We begin with a helical minibinder of 76 residues and its target, a phasin domain-containing protein from the Rhizobium/Agrobacterium group.

Target: MDFLSIILAALGIQRERASKASDRRIEAYRLVSEVSAEAAQAANMVATAMPGIMRRLQVLYPDQPEIPASCSTTLTTMFTQAKQLHEMAEGYKPTVEKGSNWADWELALRKLHEWRSTASLLRPQTETIIRRYEELLTQAELDWDEPLSPPQQPPRSERDRGWDAPPL

Starting design: SQEEVRMLERQLQEARKELAEAEAEYDEVAAALQAAGPEEGELRSRLIIKLLAIFSKIGLLYLKITDLSFEKFEAS

Modelled complex:
């Protein structure tokens, strides 16, 4: 059983009490639109932040390309999954807009509310991920400037011992 | 189905446990970074790299939990 099949069945059963059906259709369209918006905003946050994050990683870790590559994989996966959810929600809008009376409107609306509730986590989670990446990069950049001070001798690193230092 | 929902609930529980463990590891390493002084530049660099890796894992766990939550609603 899939979510879209349940919604389609509920929307396609029969037309009764046009005023009440209109109110439910408006609520369903709003919920789907909110899922679409949350997903789009999360995808846009990643797309906006990713080029700067990747540029800063490449500057900080020129000899360790696995670090930018790992972060790129995570950010790309975040973008792709948010974009897929956005596209799914947008694809459902015409079905909700053309819907008729719902035989099981409480089930359909309950599932849409649960979907919307899950989607509401996307933007704050995405913002937190991006912010923490940026905070770590800022700290690394500040550290890079500070080790030039002569009275401050940083510990000899495994990297200073040669090219066979352990990868991260 | 009821069996599918129970399977997805177990997967959600495991993913949330993994997330909590990764967040705890992040906090522990972050505290070590804060305790490391500026004279320990190589240690600080290694800790920052480790934090980037842990946080990449946290991000993917957020996405896994979201996907599993959606699958559970579809199955219910």
């Amino acid at each position: 059983m899939d979510f879209l099949s349940i919604i389609l069945a509920a929307l396609g059963i029969q037309r009764e009490r046009a005023s009440k059906a209109s109110d439910r259709r408006i609520e369903a369209y709003r919920l789907v639109s909110e899922v679409s918006a949350e997903a789009a905003q999360a995808a846009n946050m990643v797309a906006t932040a990713m080029p700067g994050i990747m540029r800063r990683l490449q500057v900080l870790y020129p000899d360790q390309p696995e670090i930018p590559a790992s972060c790129s994989t995570t950010l790309t996966t975040m973008f792709t999954q948010a974009k897929q959810l956005h596209e799914m929600a947008e694809g459902y809008k015409p079905t909700v807009e053309k819907g008729s009376n719902w035989a099981d409107w409480e089930l359909a609306l309950r599932k849409l509310h649960e979907w919307r509730s899950t989607a509401s986590l996307l933007r704050p989670q995405t913002e937190t991920i991006i912010r923490r990446y940026e905070e770590l990069l800022t700290q690394a950049e500040l550290d890079w400037d500070e080790p030039l001070s002569p009275p401050q001798q940083p510990p000899r690193s495994e990297r200073d011992r040669g090219w066979d230092a352990p990868p991260l | 189905s009821q069996e599918e929902v129970r399977m997805l609930e177990r997967q959600l529980q495991e993913a949330r446990k993994e997330l909590a463990e990764a967040e705890a590891e992040y906090d522990e390493v972050a505290a070590a970074l804060q305790a490391a002084g500026p004279e320990e530049g190589e240690l600080r660099s290694r800790l920052i790299i480790k934090l980037l890796a842990i946080f990449s894992k946290i991000g993917l766990l957020y996405l896994k939990i979201t996907d599993l939550s959606f699958e559970k609603f579809e199955a219910s």

Every structure here is predicted by computer, and every outcome is a calculated assessment of the interface, not a measurement.

The binder lays its second helix along the target's helices. At one end, its Arg44 forms a salt bridge with target Asp143. A mostly hydrophobic stripe follows, running from binder Ile48 through Leu52, Phe55 and Leu63 to Phe70. This is our first working design.

What happens with p.Ser56Phe, at a serine that rests against target Thr74 and hydrogen-bonds to Tyr133? The result is a large predicted loss. Phenylalanine touches target Cys71, Thr74 and Tyr133 but cannot make the hydrogen bond, which the added bulk apparently fails to replace. Serine stays.

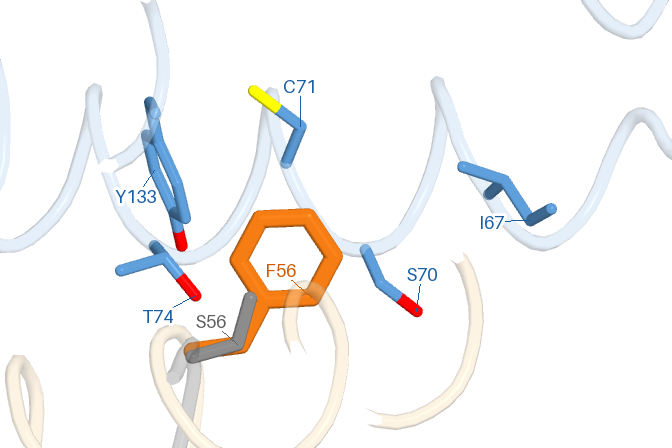
Binder p.Ser56Phe beside target Cys71, Thr74 and Tyr133, with the old side chain gray, the new one orange and target residues blue. The close-ups each come from a single predicted structure, whose polar contacts are dashed; the description keeps to bonds found in a majority of the models.

What about p.Gly41Trp with p.Ser56Leu, replacing that same serine and a glycine with no steady target contact? Predicted binding is much weaker, and both changes are dropped. The binder cannot be placed reliably, so contacts offer no explanation, and either change could be responsible.

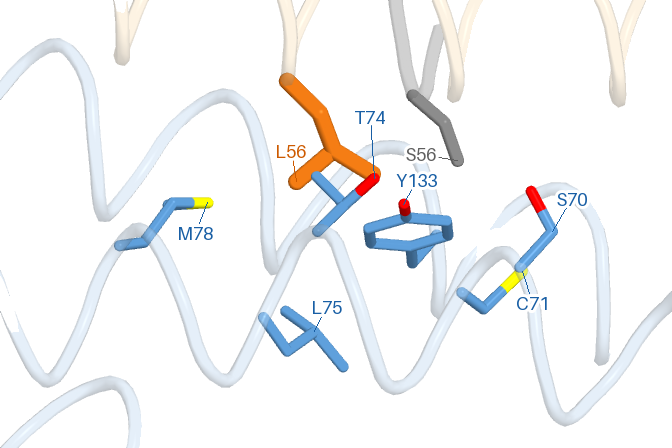
p.Ser56Leu, overlaid on the earlier pose, near target Thr74 and Tyr133.

How does p.Tyr26Phe fare in the first helix, where tyrosine grazes target Arg132 and Leu136? Predicted binding is essentially unchanged, and tyrosine remains. Phenylalanine just brushes Arg132, suggesting that the hydroxyl contributes little here.

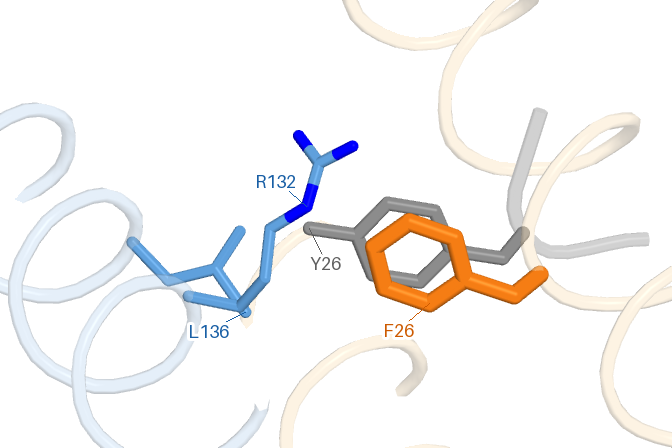
p.Tyr26Phe beside target Arg132 and Leu136.

Binder Phe73 only skims target Lys111 and Trp115, so what follows from p.Phe73Thr? A large predicted gain makes this the working design. Threonine settles against target Lys111 and Glu114 and hydrogen-bonds to the glutamate. The pose shifts, adding backbone hydrogen bonds between binder Leu63 and target Gln81 and between binder Glu74 and target Lys111, while binder Phe70 trades target Met88 for Thr118. A small polar residue probably suits this charged patch better than a ring.

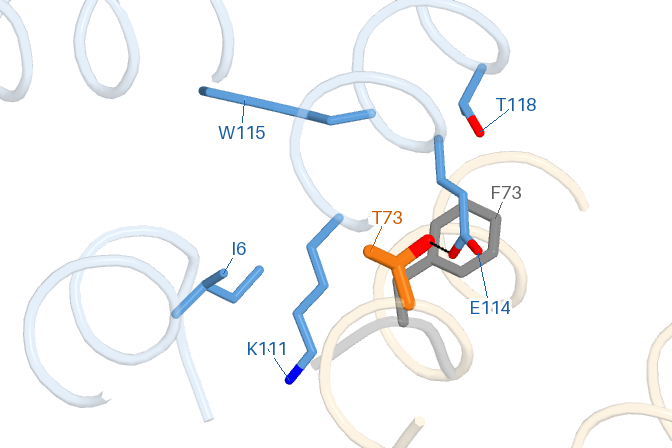
p.Phe73Thr among target Lys111, Glu114 and Trp115.

What does p.Ser76Arg do at the binder's tip, which has a backbone hydrogen bond with target Lys111? By the score, very little, so we keep serine. Arginine retains that bond and adds a salt bridge to target Glu114, perhaps too exposed to water to count for much.

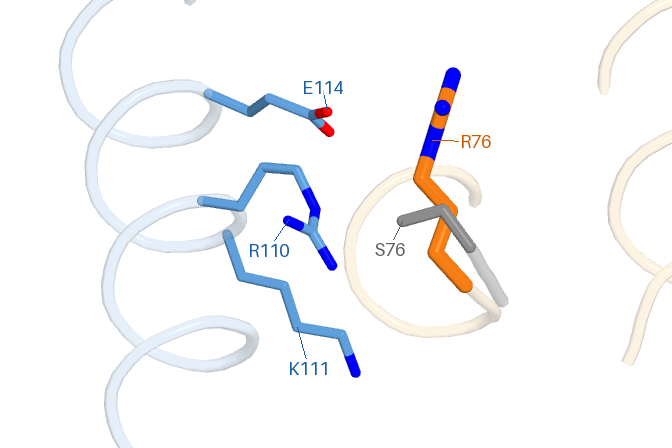
p.Ser76Arg near target Lys111 and Glu114.

Binder Phe55 now lies against target Arg132 and Tyr133, and binder Phe70 against target Leu85, Trp115 and Thr118. Where do p.Phe55Tyr and p.Phe70Ile take us? Predicted binding is improved, and both carry forward. Tyrosine meets target Thr128, Ile129 and Arg132, while isoleucine keeps Leu85 and Trp115. The first may suit its partly polar surroundings and the second its hydrophobic patch, but this round cannot separate them.

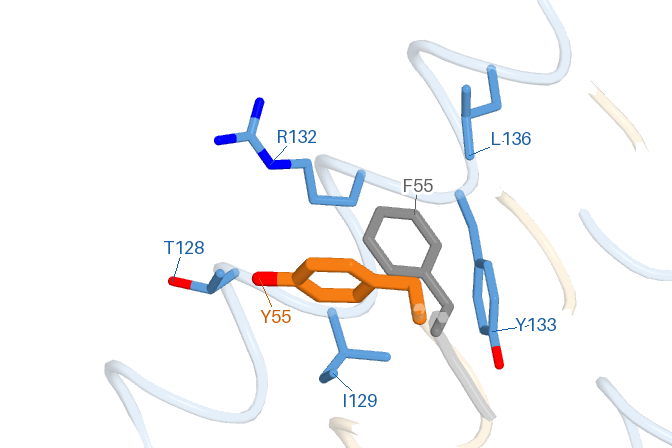
p.Phe55Tyr beside target Thr128, Ile129 and Arg132.

And p.Leu63Met, where leucine contacts target Thr77, Met78 and Gln81? Predicted binding holds level, and the change is set aside. Methionine reaches the same partners, so it seems to do the same job.

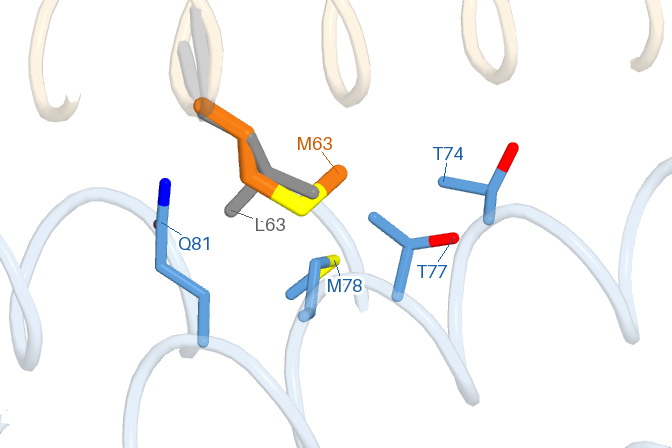
p.Leu63Met facing target Thr77, Met78 and Gln81.

Binder Ser56 hydrogen-bonds with target Thr74 and Tyr133, and binder Glu74 has its backbone bond with target Lys111. What would you expect of p.Ser56Val with p.Glu74Arg? The pair is predicted to destabilize the complex greatly and is discarded. The binder sits differently, with valine against target Gln125 and arginine lacking a steady partner. Losing serine's hydroxyl may contribute, though neither change is tested alone.

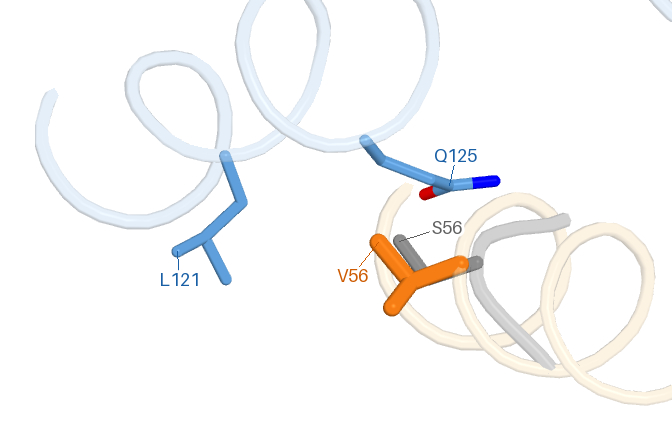
p.Ser56Val near target Leu121 and Gln125, with the old binder overlaid on the new pose.

How about p.Leu51Gly with p.Leu63Val, shortening one leucine that rests on target Leu136 and another on Thr77, Met78 and Gln81? This variant is superior by the score and becomes the working design. Glycine scarcely reaches Leu136, while valine keeps its predecessor's partners. Binder Tyr26 now leans on target Arg132, and hydrogen bonds link binder Tyr55 to that arginine and binder Arg44 to target Gln139. Together, the smaller residues may let their neighbours settle closer.

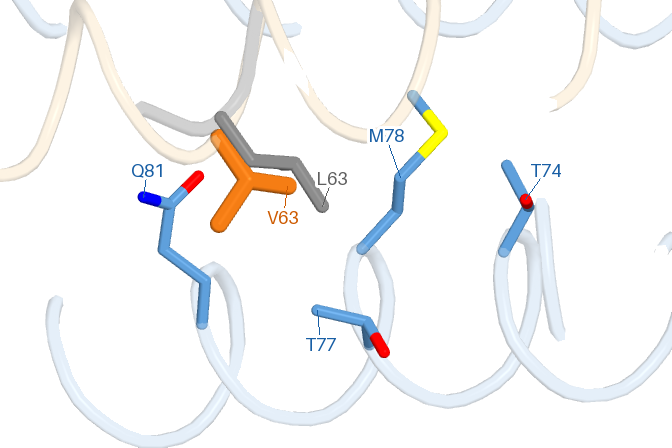
p.Leu63Val facing target Thr77, Met78 and Gln81.

Binder Ile48 touches target Leu136, Gln139 and Ala140, and binder Tyr62 touches target Gln125 and Ile129. What comes of p.Ile48Val with p.Tyr62Gly? Predicted binding is about the same, and neither is kept. Valine loses Ala140 and glycine has no steady contact, but new packing, including binder Ile58 against target Ile129, may compensate.

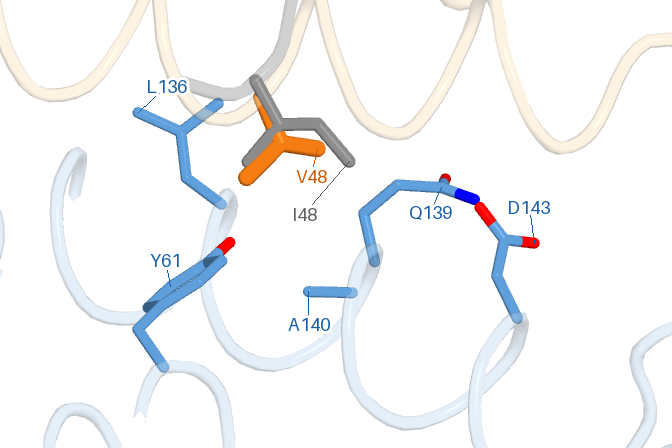
p.Ile48Val beside target Leu136, Gln139 and Ala140.

What if p.Ser56Asn and p.Ser76Asn replace two serines, the first bonded to target Thr74 and Tyr133, the second to Lys111? There is no clear predicted gain or loss, so the serines stay. Binder Asn76 moves its backbone bond to target Arg110. Binder Asn56 nestles against target Ser70, Cys71 and Thr74 and preserves the Tyr133 hydrogen bond, which may distinguish it from the nonpolar replacements.

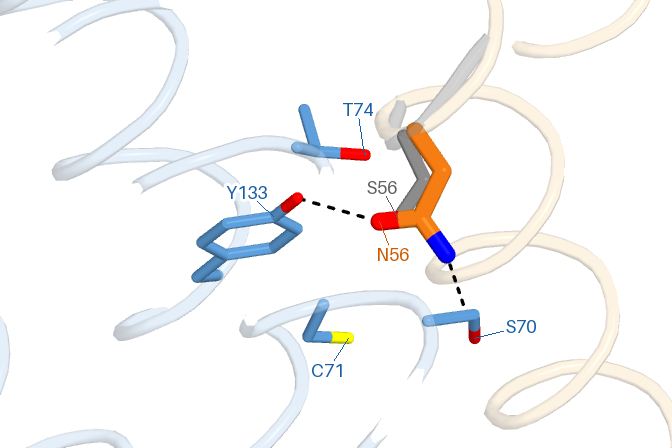
p.Ser56Asn among target Ser70, Cys71, Thr74 and Tyr133.

Binder Tyr55 contacts target Ile129 and Arg132, while binder Gly59 lightly meets target Thr74, Met78 and Ile129. How do p.Tyr55Ile and p.Gly59Trp turn out? Predicted binding is sharply reduced, and both are rejected. Isoleucine adds target Tyr133 and Leu136 but loses the hydrogen bond to Arg132. Tryptophan presses on glycine's neighbours and the pose shifts, possibly because the ring acts as a wedge, though either change could be at fault.

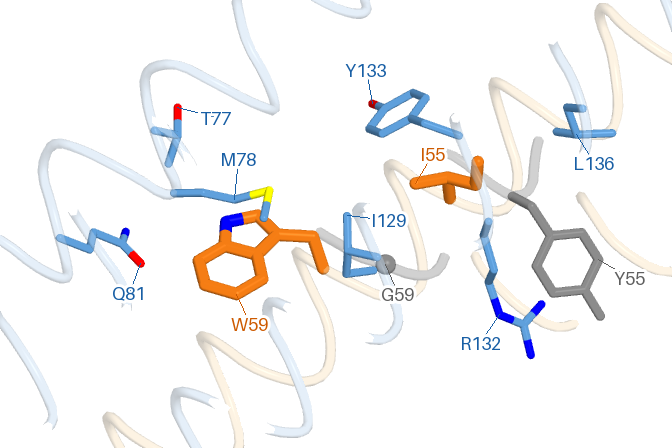
p.Tyr55Ile and p.Gly59Trp near target Met78, Ile129 and Arg132, with the old binder overlaid on the new pose.

What of p.Arg44Tyr with p.Leu60Asp, where arginine engages target Gln139 and Asp143 and leucine rests on Thr77? Predicted binding hardly moves, and the working design stands. Tyrosine lies against Gln139 without the salt bridge, while aspartate hydrogen-bonds to target Thr74, perhaps offsetting that loss.

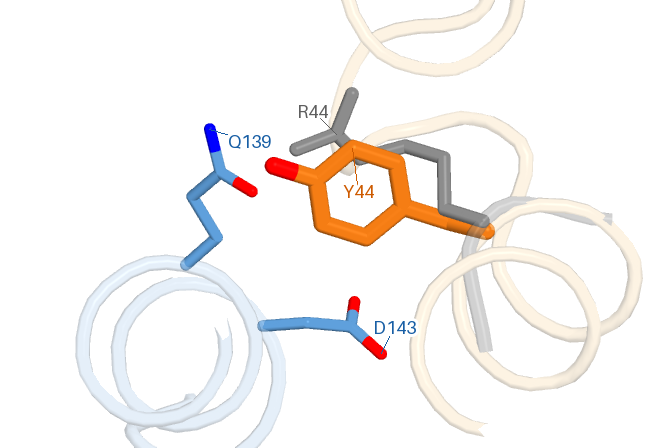
p.Arg44Tyr beside target Gln139 and Asp143.

Binder Leu52 sits among target Tyr61, Cys71, Tyr133 and Leu136, and binder Asp67 hydrogen-bonds to target Gln81. What follows p.Leu52Pro with p.Asp67Glu? The variant is far inferior by the score and is dropped. In a different pose, proline meets target Thr118 and Leu122, and glutamate pairs with target Arg132. Proline plausibly disturbs the helix and removes a hydrophobic anchor, but its effect is not isolated.

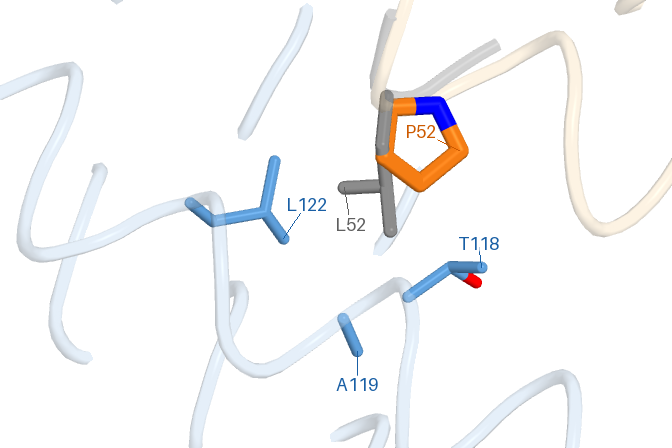
p.Leu52Pro near target Thr118 and Leu122, with the old binder overlaid on the new pose.

How does the contact with target Thr77 respond to p.Leu60Lys? Predicted binding is effectively unchanged, and leucine remains. Lysine only grazes target Thr73 and Thr74, suggesting that this position carries little of the interface.

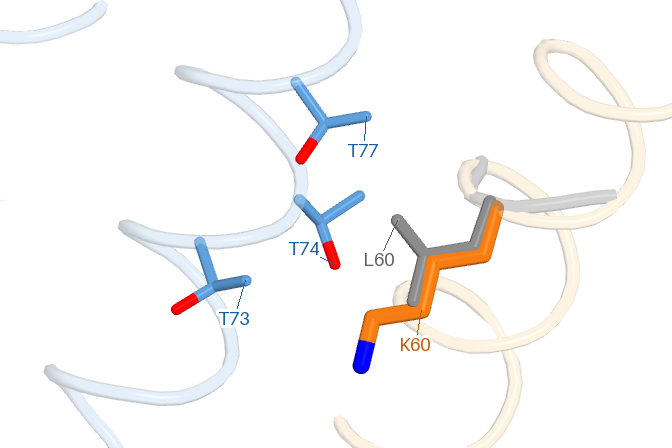
p.Leu60Lys near target Thr73, Thr74 and Thr77.

And p.Tyr26Phe with p.Leu52Ile, replacing the ring on target Arg132 and Leu136 and the leucine among Tyr61, Cys71, Tyr133 and Leu136? The pair roughly ties by the score and is not adopted. Phenylalanine keeps the ring's partners, while isoleucine loses Tyr61 and Cys71. A new hydrogen bond from binder Ser56 to target Ser70 may help balance this.

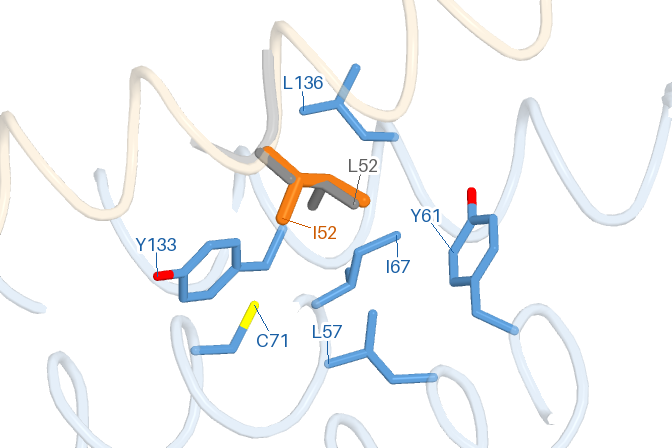
p.Leu52Ile among target Tyr61, Cys71, Tyr133 and Leu136.

What does p.Arg44Met do, where arginine bonds to target Gln139 and Asp143? Predicted binding is far weaker, with no dependable placement of the binder, so arginine stays. Lost polar contacts may matter, but the salt bridge cannot be the whole explanation, since the variant with binder Tyr44 and Asp60 manages without it.

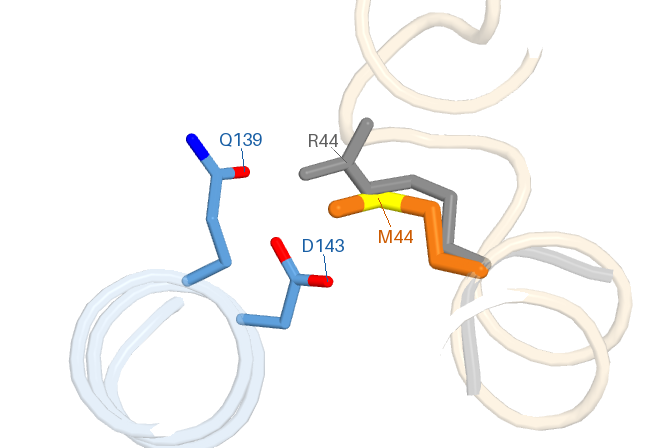
p.Arg44Met, overlaid on the earlier pose, near target Gln139 and Asp143.

The best design overall carries p.Leu51Gly, p.Phe55Tyr, p.Leu63Val, p.Phe70Ile and p.Phe73Thr. Its interface is confidently modelled, and predicted binding is much stronger than at the start.

Final design: SQEEVRMLERQLQEARKELAEAEAEYDEVAAALQAAGPEEGELRSRLIIKGLAIYSKIGLLYVKITDLSIEKTEAS

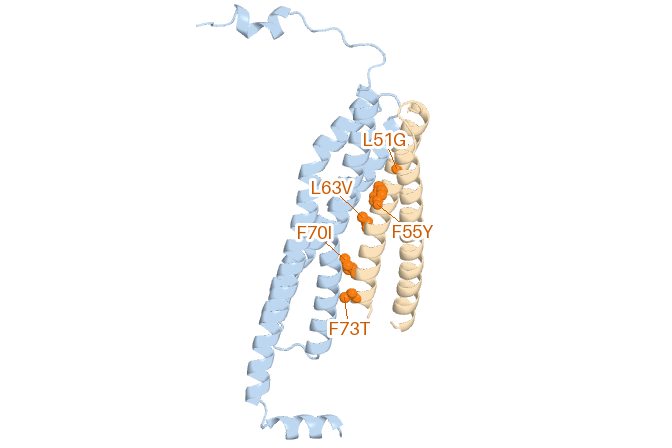
The final complex, target pale blue and binder pale orange, with side chains that differ from the start as orange spheres.

So what does this target want? The predictions favor a helix with a hydrophobic core and polar anchors. Binder Ile48, Ile49 and Leu52 cover the region around target Tyr61 and Leu136. The clearest single gain is the small, hydrogen-bonding Thr73 opposite target Glu114. Binder Arg44 is worth keeping near target Asp143, as is serine or asparagine at binder position 56 to bond with target Tyr133. The binder's Tyr55 with Ile70, and Gly51 with Val63, are favored as pairs, while its positions 26, 60 and 76 tolerate the replacements tried. The predictions argue against methionine at 44 and nonpolar residues at 56 and, less certainly because they come in paired changes, against proline at 52 or isoleucine at 55 alongside tryptophan at 59.